The starting design is a 91-residue minibinder, modelled against a DUF2513 domain-containing protein. It sits with its first two helices across the target's strands, while its loops reach toward a neighbouring stretch of loop and helix. The structures and outcomes described here all come from a structure prediction model, and no binding has been measured.

Target sequence: MKLNHDCVRLLLLEIESNKKIGEPLTRHNFNDNIIFDKYDFETVMYSLLKLEEAKFICCDLKFIEGRVVSWIIDDTTWSGHEFLDNIRDNKTWNEVKRVVNKTSSMSLNLMGKLAFQYLSQKFNLT

Starting binder sequence: QREREERERRFLKNLHELIEKPEVLRDPDGNIVARREGRTVRLRIRIDGRLVDMDAYDLMNWVAHGYEPAIDPELAERAVERLEEYFERLQ

A model of the two together, with the target as the first chain:
């Protein structure tokens, strides 16, 4: 299954918009989020797994017989916030995707680095 | 250990299937009622002769992920027991 980078970005944005301190996002309070209208359930769950593997979020998925029967999103990590901040701007994101598409395969960490480099050059922060 | 983990997995599977069913589920004896209400599923379970109302997703989150339920934990434990009894009768 291929990682959908636009789904990853939207998921981080929607977590930020909906997450309250001390209140995890669950099926109860997040199931109506636009992310589930735009992407199928499997794509969203895979994005959660890869974001957790990258240590950008804390979440827990319960698999029974190959199906996700329950899921919870605890929070976004410091690294996850930094990643989101680098890719938040649409112009920056489109530039990163354009570069990534030329290489045909990309990790989230490299996308974050590319976004940071683009922002640094634009604002003379290097 | 393993037996406890298998029992938990079976409970979660059955509870997930109950939540995914049509909007209203009624146990023939009236001891358990499940109804979709907006974005949640409400459970009304007879415990010690009274109906106790609870959020099915809260119960699932507690069992699956360890997040404290909104209701008294003792009532939540009894609710799990009643649901397990119900699920066993369906088999």
């Amino acid at each position: 299954m291929k990682l959908n980078h636009d789904c990853v970005r939207l998921l981080l944005l929607e977590i930020e918009s909906n997450k309250k301190i001390g209140e995890p996002l669950t099926r109860h309070n997040f199931n109506d989020n636009i992310i589930f209208d735009k992407y199928d359930f499997e794509t969203v769950m895979y994005s959660l797994l890869k974001l957790e593997e990258a240590k950008f979020i804390c979440c827990d998925l319960k698999f029974i017989e190959g199906r996700v029967v329950s899921w919870i999103i605890d929070d976004t990590t410091w690294s996850g916030h930094e990643f989101l901040d680098n890719i938040r701007d649409n112009k920056t994101w489109n530039e990163v995707k354009r570069v990534v598409n030329k290489t045909s395969s990309m990790s989230l960490n490299l996308m974050g680095k590319l976004a940071f480099q683009y922002l640094s050059q634009k604002f003379n922060l290097t | 250990q393993r037996e406890r983990e298998e029992r938990e997995r079976r409970f979660l599977k059955n509870l997930h299937e109950l939540i995914e069913k049509p909007e209203v589920l009624r146990d023939p004896d009236g001891n358990i009622v499940a109804r979709r209400e907006g974005r949640t599923v409400r459970l009304r379970i007879r415990i010690d002769g009274r109906l106790v109302d609870m959020d099915a997703y809260d119960l699932m989150n507690w069992v699956a992920h360890g997040y404290e339920p909104a209701i008294d934990p003792e009532l939540a434990e009894r609710a799990v027991e009643r649901l397990e009894e119900y699920f066993e009768r369906l088999q």

On the binder's first helix, Arg9, Leu12, Lys13 and His16 cover the target's Lys62, Ile64, Glu65 and Val69, with salt bridges from Glu8 to target Lys62 and from Lys13 to target Glu65. On the second helix, Tyr57, Met60 and Asn61 rest against target Arg27, Ser70 and Thr26 respectively, and His65 nestles among target Asp60, Ser70, Trp71 and Ile72. Elsewhere in the binder, Arg39 pairs with target Asp32, Asp55 hydrogen-bonds to target His28, and Tyr67 lies against target Pro24. Each candidate mutates the current lead, meaning the best binder design so far, and is compared with it.

What does N61T do in the binder's second helix?

Computed binding goes up, and this candidate becomes the current lead. Threonine rests against target Thr26 just as asparagine does, and binder Arg39 gains a backbone hydrogen bond to target Asn31. Since the partner at position 61 is unchanged, the benefit may lie in fit, with threonine offering a methyl group to a partly nonpolar neighbour.

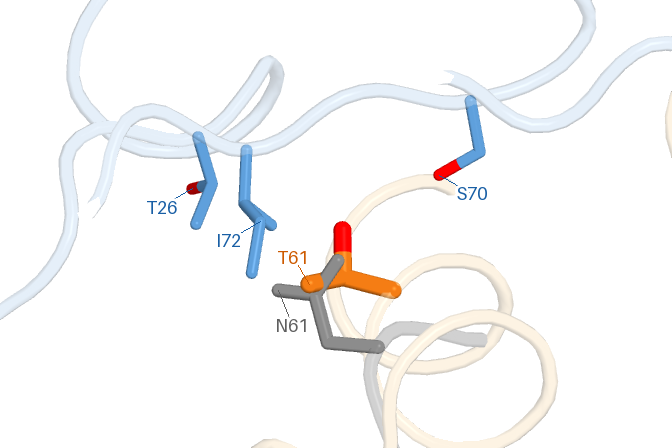
N61T is shown with the old side chain in gray, the new one in orange, and target Thr26, Ser70 and Ile72 in blue. Only one of the repeated predictions is pictured each time, with dashes for its possible hydrogen bonds; the discussion ignores those that don't recur across predictions.

How does L51E, on the binder's third strand, fare?

The prediction is about level, so the mutation is not kept. Neither leucine nor glutamate holds a contact with the target. Binder Tyr67 picks up contacts with target Ile72 and Asp74, while binder Arg39 loses a hydrogen bond to the backbone of target Asn31, with no evident net effect.

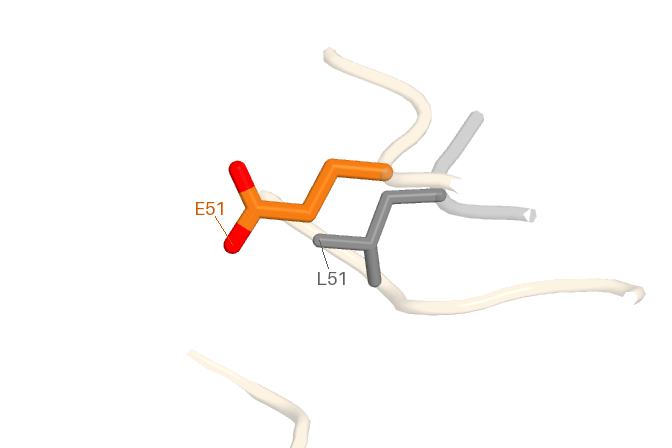
L51E is shown with no target residue near enough to draw.

What happens with A70S, in the loop after the second helix?

It comes out ahead in the prediction and is carried forward. Alanine has no lasting partner, whereas serine lies against target His28. The hydrogen bond to that histidine also passes from binder Asp55 to Asp58, binder Met60 meets target Val69, and the backbone of binder Arg39 bonds to target Arg27 instead of Asn31. A small polar side chain plausibly suits the histidine ring, though the wider adjustment may matter as much.

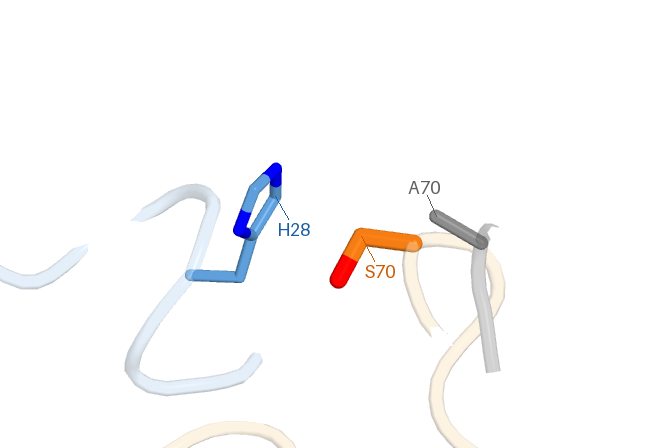
A70S appears beside target His28.

What is the effect of L25K, in another binder loop?

The modelled interaction gets weaker, and Leu25 stays. Neither residue engages the target steadily. Even so, the hydrogen bonds from binder Arg39 to target Arg27 and from binder Asp58 to target His28 disappear, and binder Leu12 leaves target Ile64, while Arg39 gains contact with target Asp32. The effect looks indirect, perhaps because leucine helps the binder hold its shape.

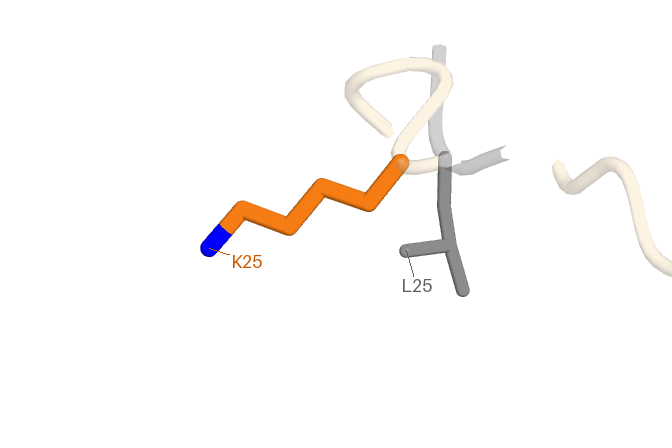
L25K is drawn without target residues, as none lies close by.

How does the combination R50E/A64V/G66Q perform?

It underperforms badly in silico and is dropped. In the current lead, Ala64 touches target Lys62, while Arg50 and Gly66 have no regular partners. The candidate cannot be placed reliably on the target, so there are no new contacts to interpret. Glycine just after a helix often permits a turn that other residues resist, but no single mutation can be blamed here.

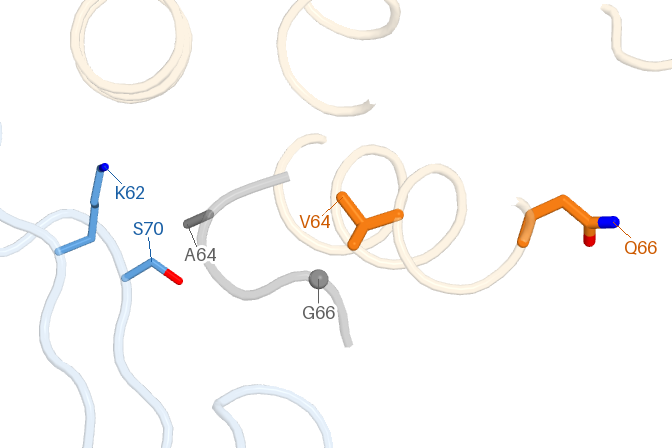
A64V and G66Q are laid onto the earlier design's pose, near target Lys62 and Ser70.

And how does P28E/A64V/E68S perform?

This candidate is predicted to bind better and becomes the current lead. Val64 keeps alanine's contact with target Lys62 and also reaches Ser70, possibly filling space there. Position 28 of the binder remains out of contact. Ser68 gives up glutamate's hydrogen bond to target Thr26 and its contact with target His28, but binder Tyr67 and Pro69 settle against those residues respectively. Binder His65 loses some contacts, including its hydrogen bond to target Asp60.

The credit belongs to the set. Its success does suggest that valine alone does not account for the previous candidate's result.

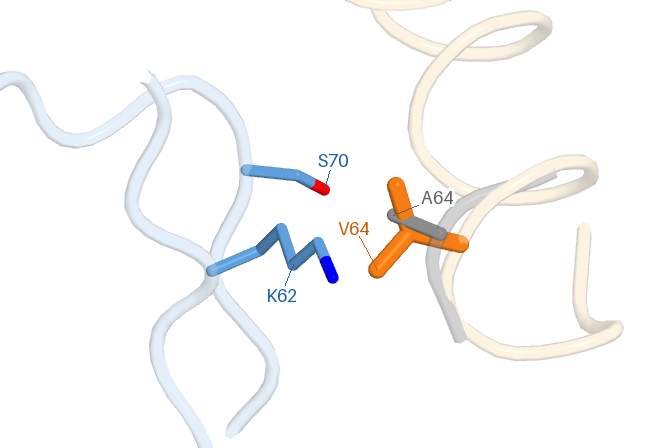
A64V is shown with target Lys62 and Ser70.

What follows from Y67R, in the binder loop beside these changes?

Computed binding goes down sharply, so tyrosine is retained. Its ring lies across target Pro24, Thr26 and Ile72. Arginine keeps only Ile72 of these and forms a salt bridge with target Asp74, while binder Pro69 leaves target His28 and binder Arg39 loses its backbone bond to target Arg27. The new charge pair, even with hydrogen bonds gained elsewhere, apparently cannot replace a broad ring on this largely nonpolar patch.

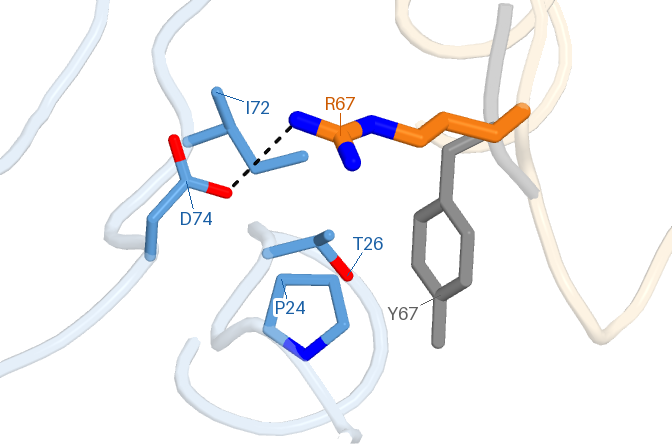
Y67R is shown among target Pro24, Thr26, Ile72 and Asp74.

What about H65N, at the end of the second helix?

It comes out behind in the prediction and is set aside. Asparagine preserves the hydrogen bond to target Ser70 and the contact with Ile72, but no longer lies against target Asp60 or Trp71. Binder Met60 and Tyr67 also lose their contacts with target Val69 and Ile72 respectively. The site seems to use the bulk of the histidine ring as well as its hydrogen bonding.

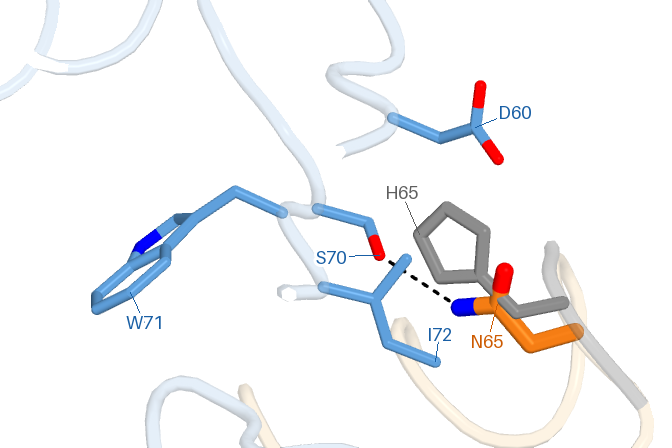
H65N appears with target Asp60, Ser70, Trp71 and Ile72.

How does E85R, a charge reversal on the third helix, compare?

Predicted binding hardly moves, and the current lead stands. Neither side chain has a steady target partner, which probably explains the indifference to charge. A new hydrogen bond from binder Tyr57 to target Arg27 brings no clear benefit.

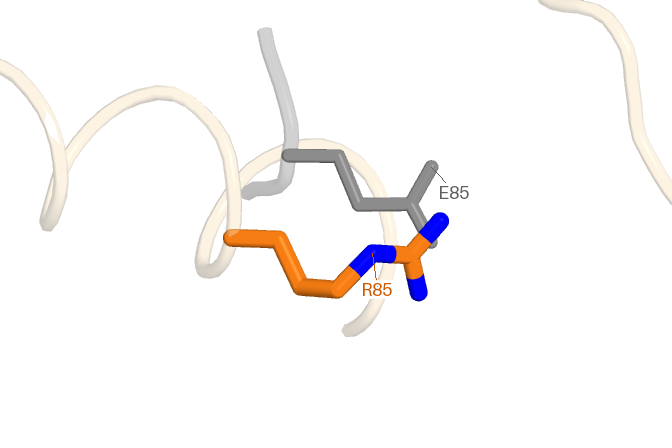
E85R is shown with no target residue in drawing range.

What does R39D/Y57Q/M60S do?

The modelled interaction gets much weaker, and the candidate is discarded. In the current lead, Arg39 bonds to target Arg27 and Asn31, leans on Phe36 and forms a salt bridge with Asp37. Binder Tyr57 and Met60 cover target Arg27 and Val69. The mutated binder has no dependable placement. Aspartate might be repelled by target Asp32 and Asp37, and the other mutations remove nonpolar bulk, but these effects cannot be separated.

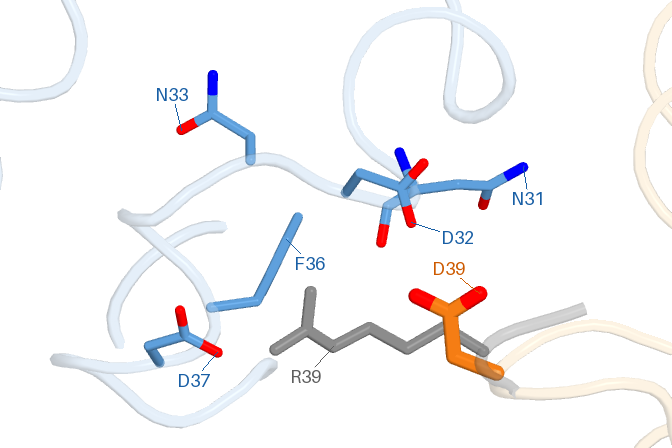
R39D is laid onto the earlier design's pose, beside target Asn31, Asp32, Asn33, Phe36 and Asp37.

What comes of R9H, on the first helix?

It performs about the same in silico and is not adopted. Histidine rests on target Ile64 as arginine does, so this contact seems not to need a long, positively charged side chain.

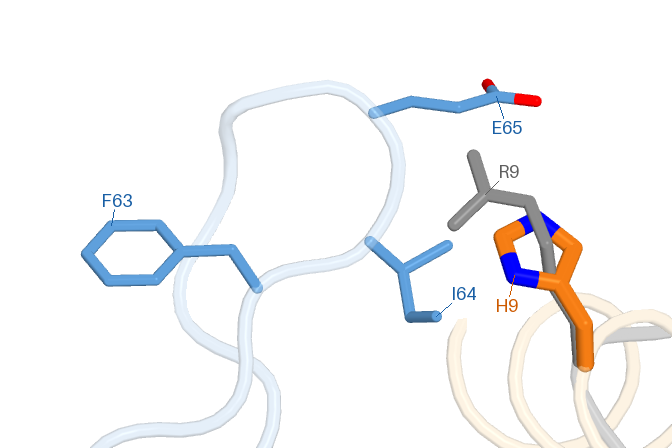
R9H is shown near target Phe63, Ile64 and Glu65.

How does D58Q, on the second helix, turn out?

The candidate is predicted to bind worse, so Asp58 remains. Both residues touch target His28 and hydrogen-bond to it, so the direct contacts do not explain the drop. Binder Pro69 does lose its contact with that histidine, while binder His65 regains a bond to target Asp60. The shorter, negatively charged aspartate may suit the arrangement around target His28 better.

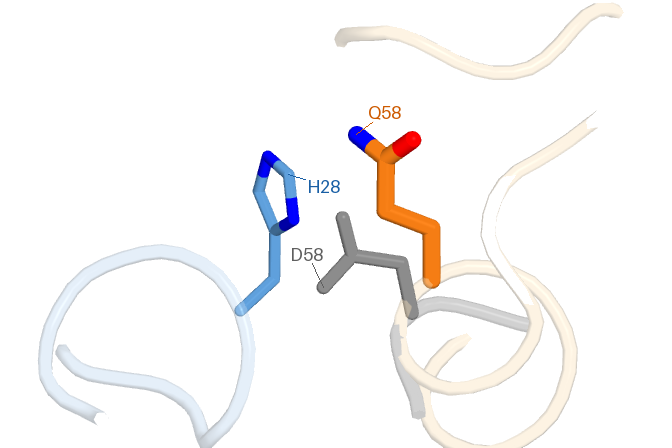
D58Q appears next to target His28.

What happens when H16F is made on the first helix?

The modelled interaction holds steady, and histidine stays. Phenylalanine keeps the contact with target Val69 and extends to Arg67, but the extra nonpolar surface appears to add little.

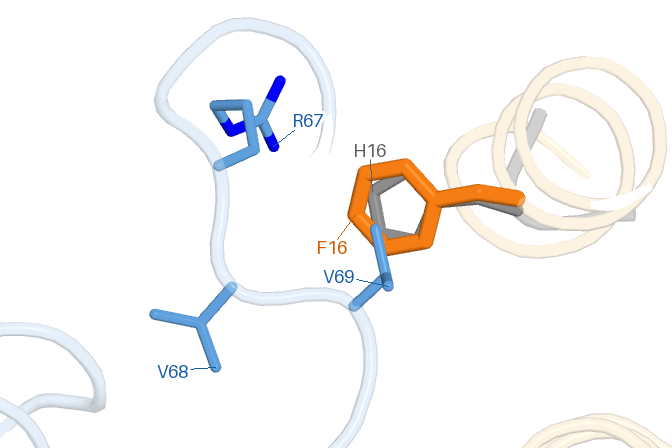
H16F is shown with target Arg67, Val68 and Val69.

And K13R, one helical turn away?

Computed binding is essentially unchanged, leaving the current lead in place. Both side chains lie along target Ile64 and Glu65 and form a salt bridge with the glutamate, so either long, positive residue seems to serve.

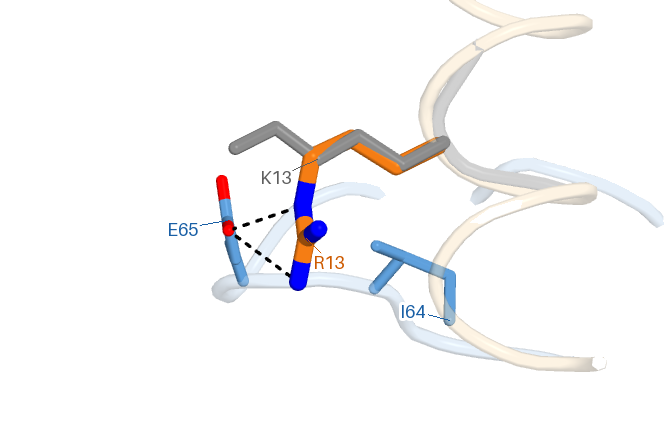
K13R is drawn beside target Ile64 and Glu65.

How does the loop mutation Y67N fare?

It comes out far behind in the prediction and is rejected. Asparagine keeps none of tyrosine's contacts with target Pro24, Thr26 and Ile72. As with Y67R, binder Pro69 parts from target His28 and binder Arg39 loses its backbone bond to target Arg27. That a long charged residue and a short polar one cause the same losses suggests that the ring also helps seat the surrounding interface.

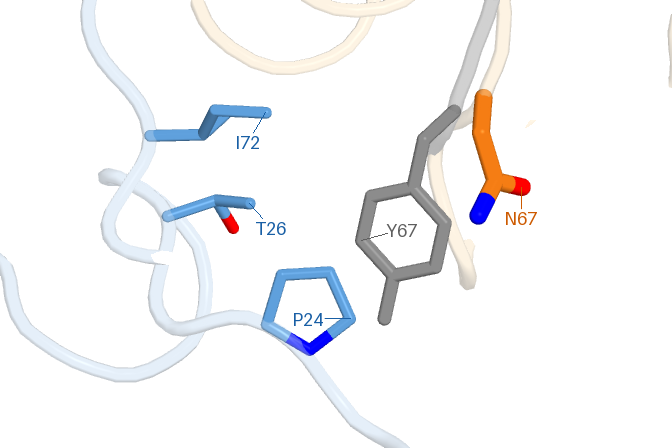
Y67N is shown with target Pro24, Thr26 and Ile72.

What does L12Y do on the first helix?

The two designs are roughly tied in silico, so leucine is kept. Tyrosine covers the same target residues, Lys62 and Ile64. There is apparently room for a ring, but it finds no additional partner.

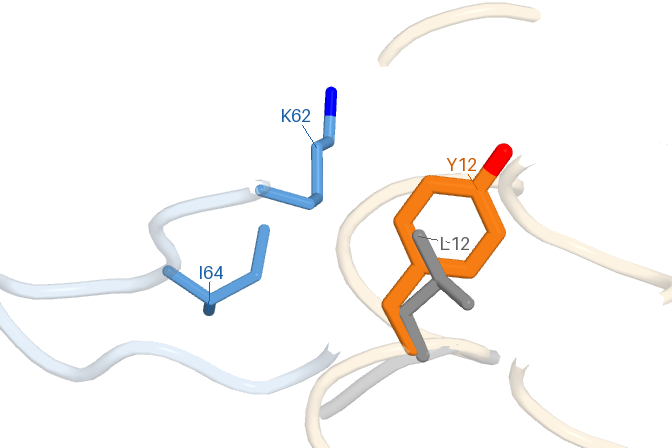
L12Y appears against target Lys62 and Ile64.

What is the effect of reversing a charge with R9E?

Predicted binding stays about where it is, and the mutation is left out. Glutamate still touches target Ile64 and adds a salt bridge to target Lys62. Exposed charge pairs often yield little because water competes for both partners, which may apply here.

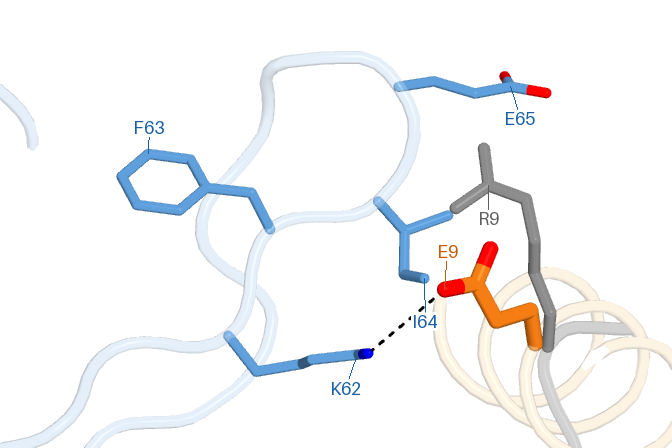
R9E is shown near target Lys62, Phe63, Ile64 and Glu65.

How does R39Y compare with the current lead?

It draws about level in the prediction and is not carried forward. Tyrosine retains the backbone hydrogen bond to target Arg27 and lies against Asn31 and Asp32, replacing arginine's side-chain interactions with target Asn31, Phe36 and Asp37. The salt bridge therefore seems dispensable when another large residue supplies contacts of its own.

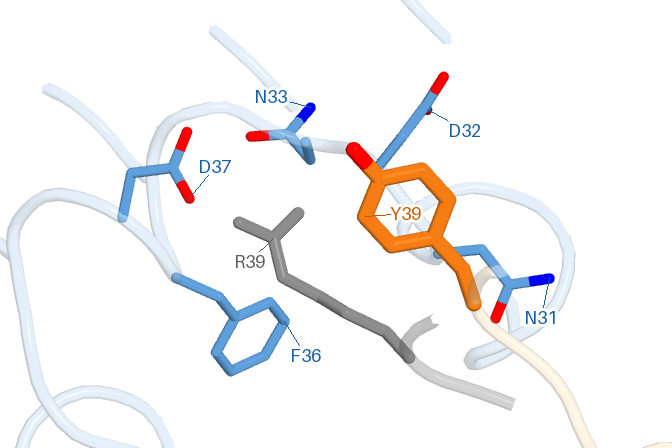
R39Y is drawn with target Asn31, Asp32, Asn33, Phe36 and Asp37.

What does H16D bring to the first helix?

There is no clear change in computed binding, and His16 remains. Aspartate still touches target Val69 and forms a salt bridge with target Arg67, against which binder Glu20 now also rests. Binder Arg9 and Lys13, however, lose contact with target Ile64, so gains and losses may cancel.

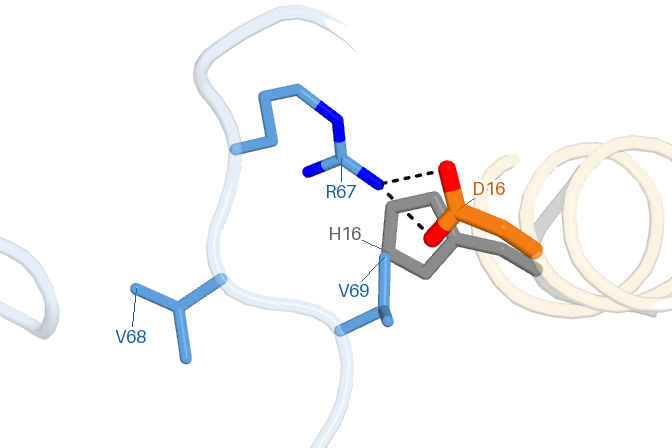
H16D is shown beside target Arg67, Val68 and Val69.

Which design is best overall?

It carries P28E/N61T/A64V/E68S/A70S. It is predicted to bind far better than the starting design, and its interface is modelled with confidence.

Final binder sequence: QREREERERRFLKNLHELIEKPEVLRDEDGNIVARREGRTVRLRIRIDGRLVDMDAYDLMTWVVHGYSPSIDPELAERAVERLEEYFERLQ

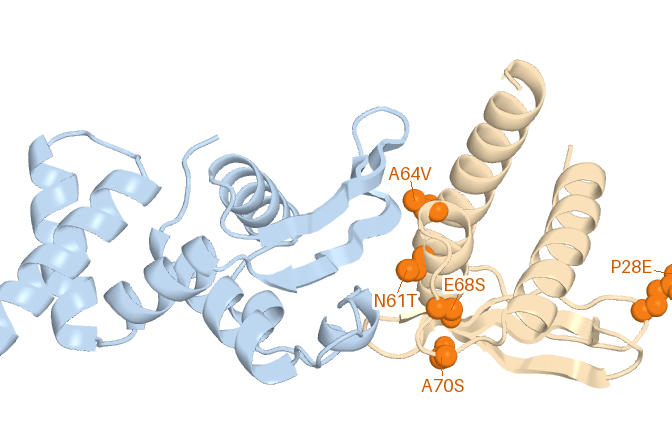
The whole final complex is shown with the target in pale blue, the binder in pale orange, and side chains that differ from the start as orange spheres.

What does this target want from a binder?

The predictions favor a close fit along the binder's second helix and the loop after it. The clearest preference is for tyrosine at 67, spread over target Pro24, Thr26 and Ile72. They also favor histidine at 65 against target Asp60, Ser70, Trp71 and Ile72, threonine at 61 against target Thr26, and a short aspartate at 58 bonded to target His28, with binder Pro69 alongside. Serine is preferred to alanine at 70, while Val64 and Ser68 are supported only as a set with Glu28.

The first helix is more permissive: the replacements tried at 9, 12, 13 and 16 keep their own packing partners and leave predicted binding level, even when they add a salt bridge. Position 39 accepts arginine or tyrosine. The predictions argue against trading the ring at 67 for arginine or asparagine, or the ring at 65 for asparagine, and against glutamine at 58 or lysine at 25, even though the latter makes no steady target contact. They strongly disfavor the combinations R39D/Y57Q/M60S and R50E/A64V/G66Q.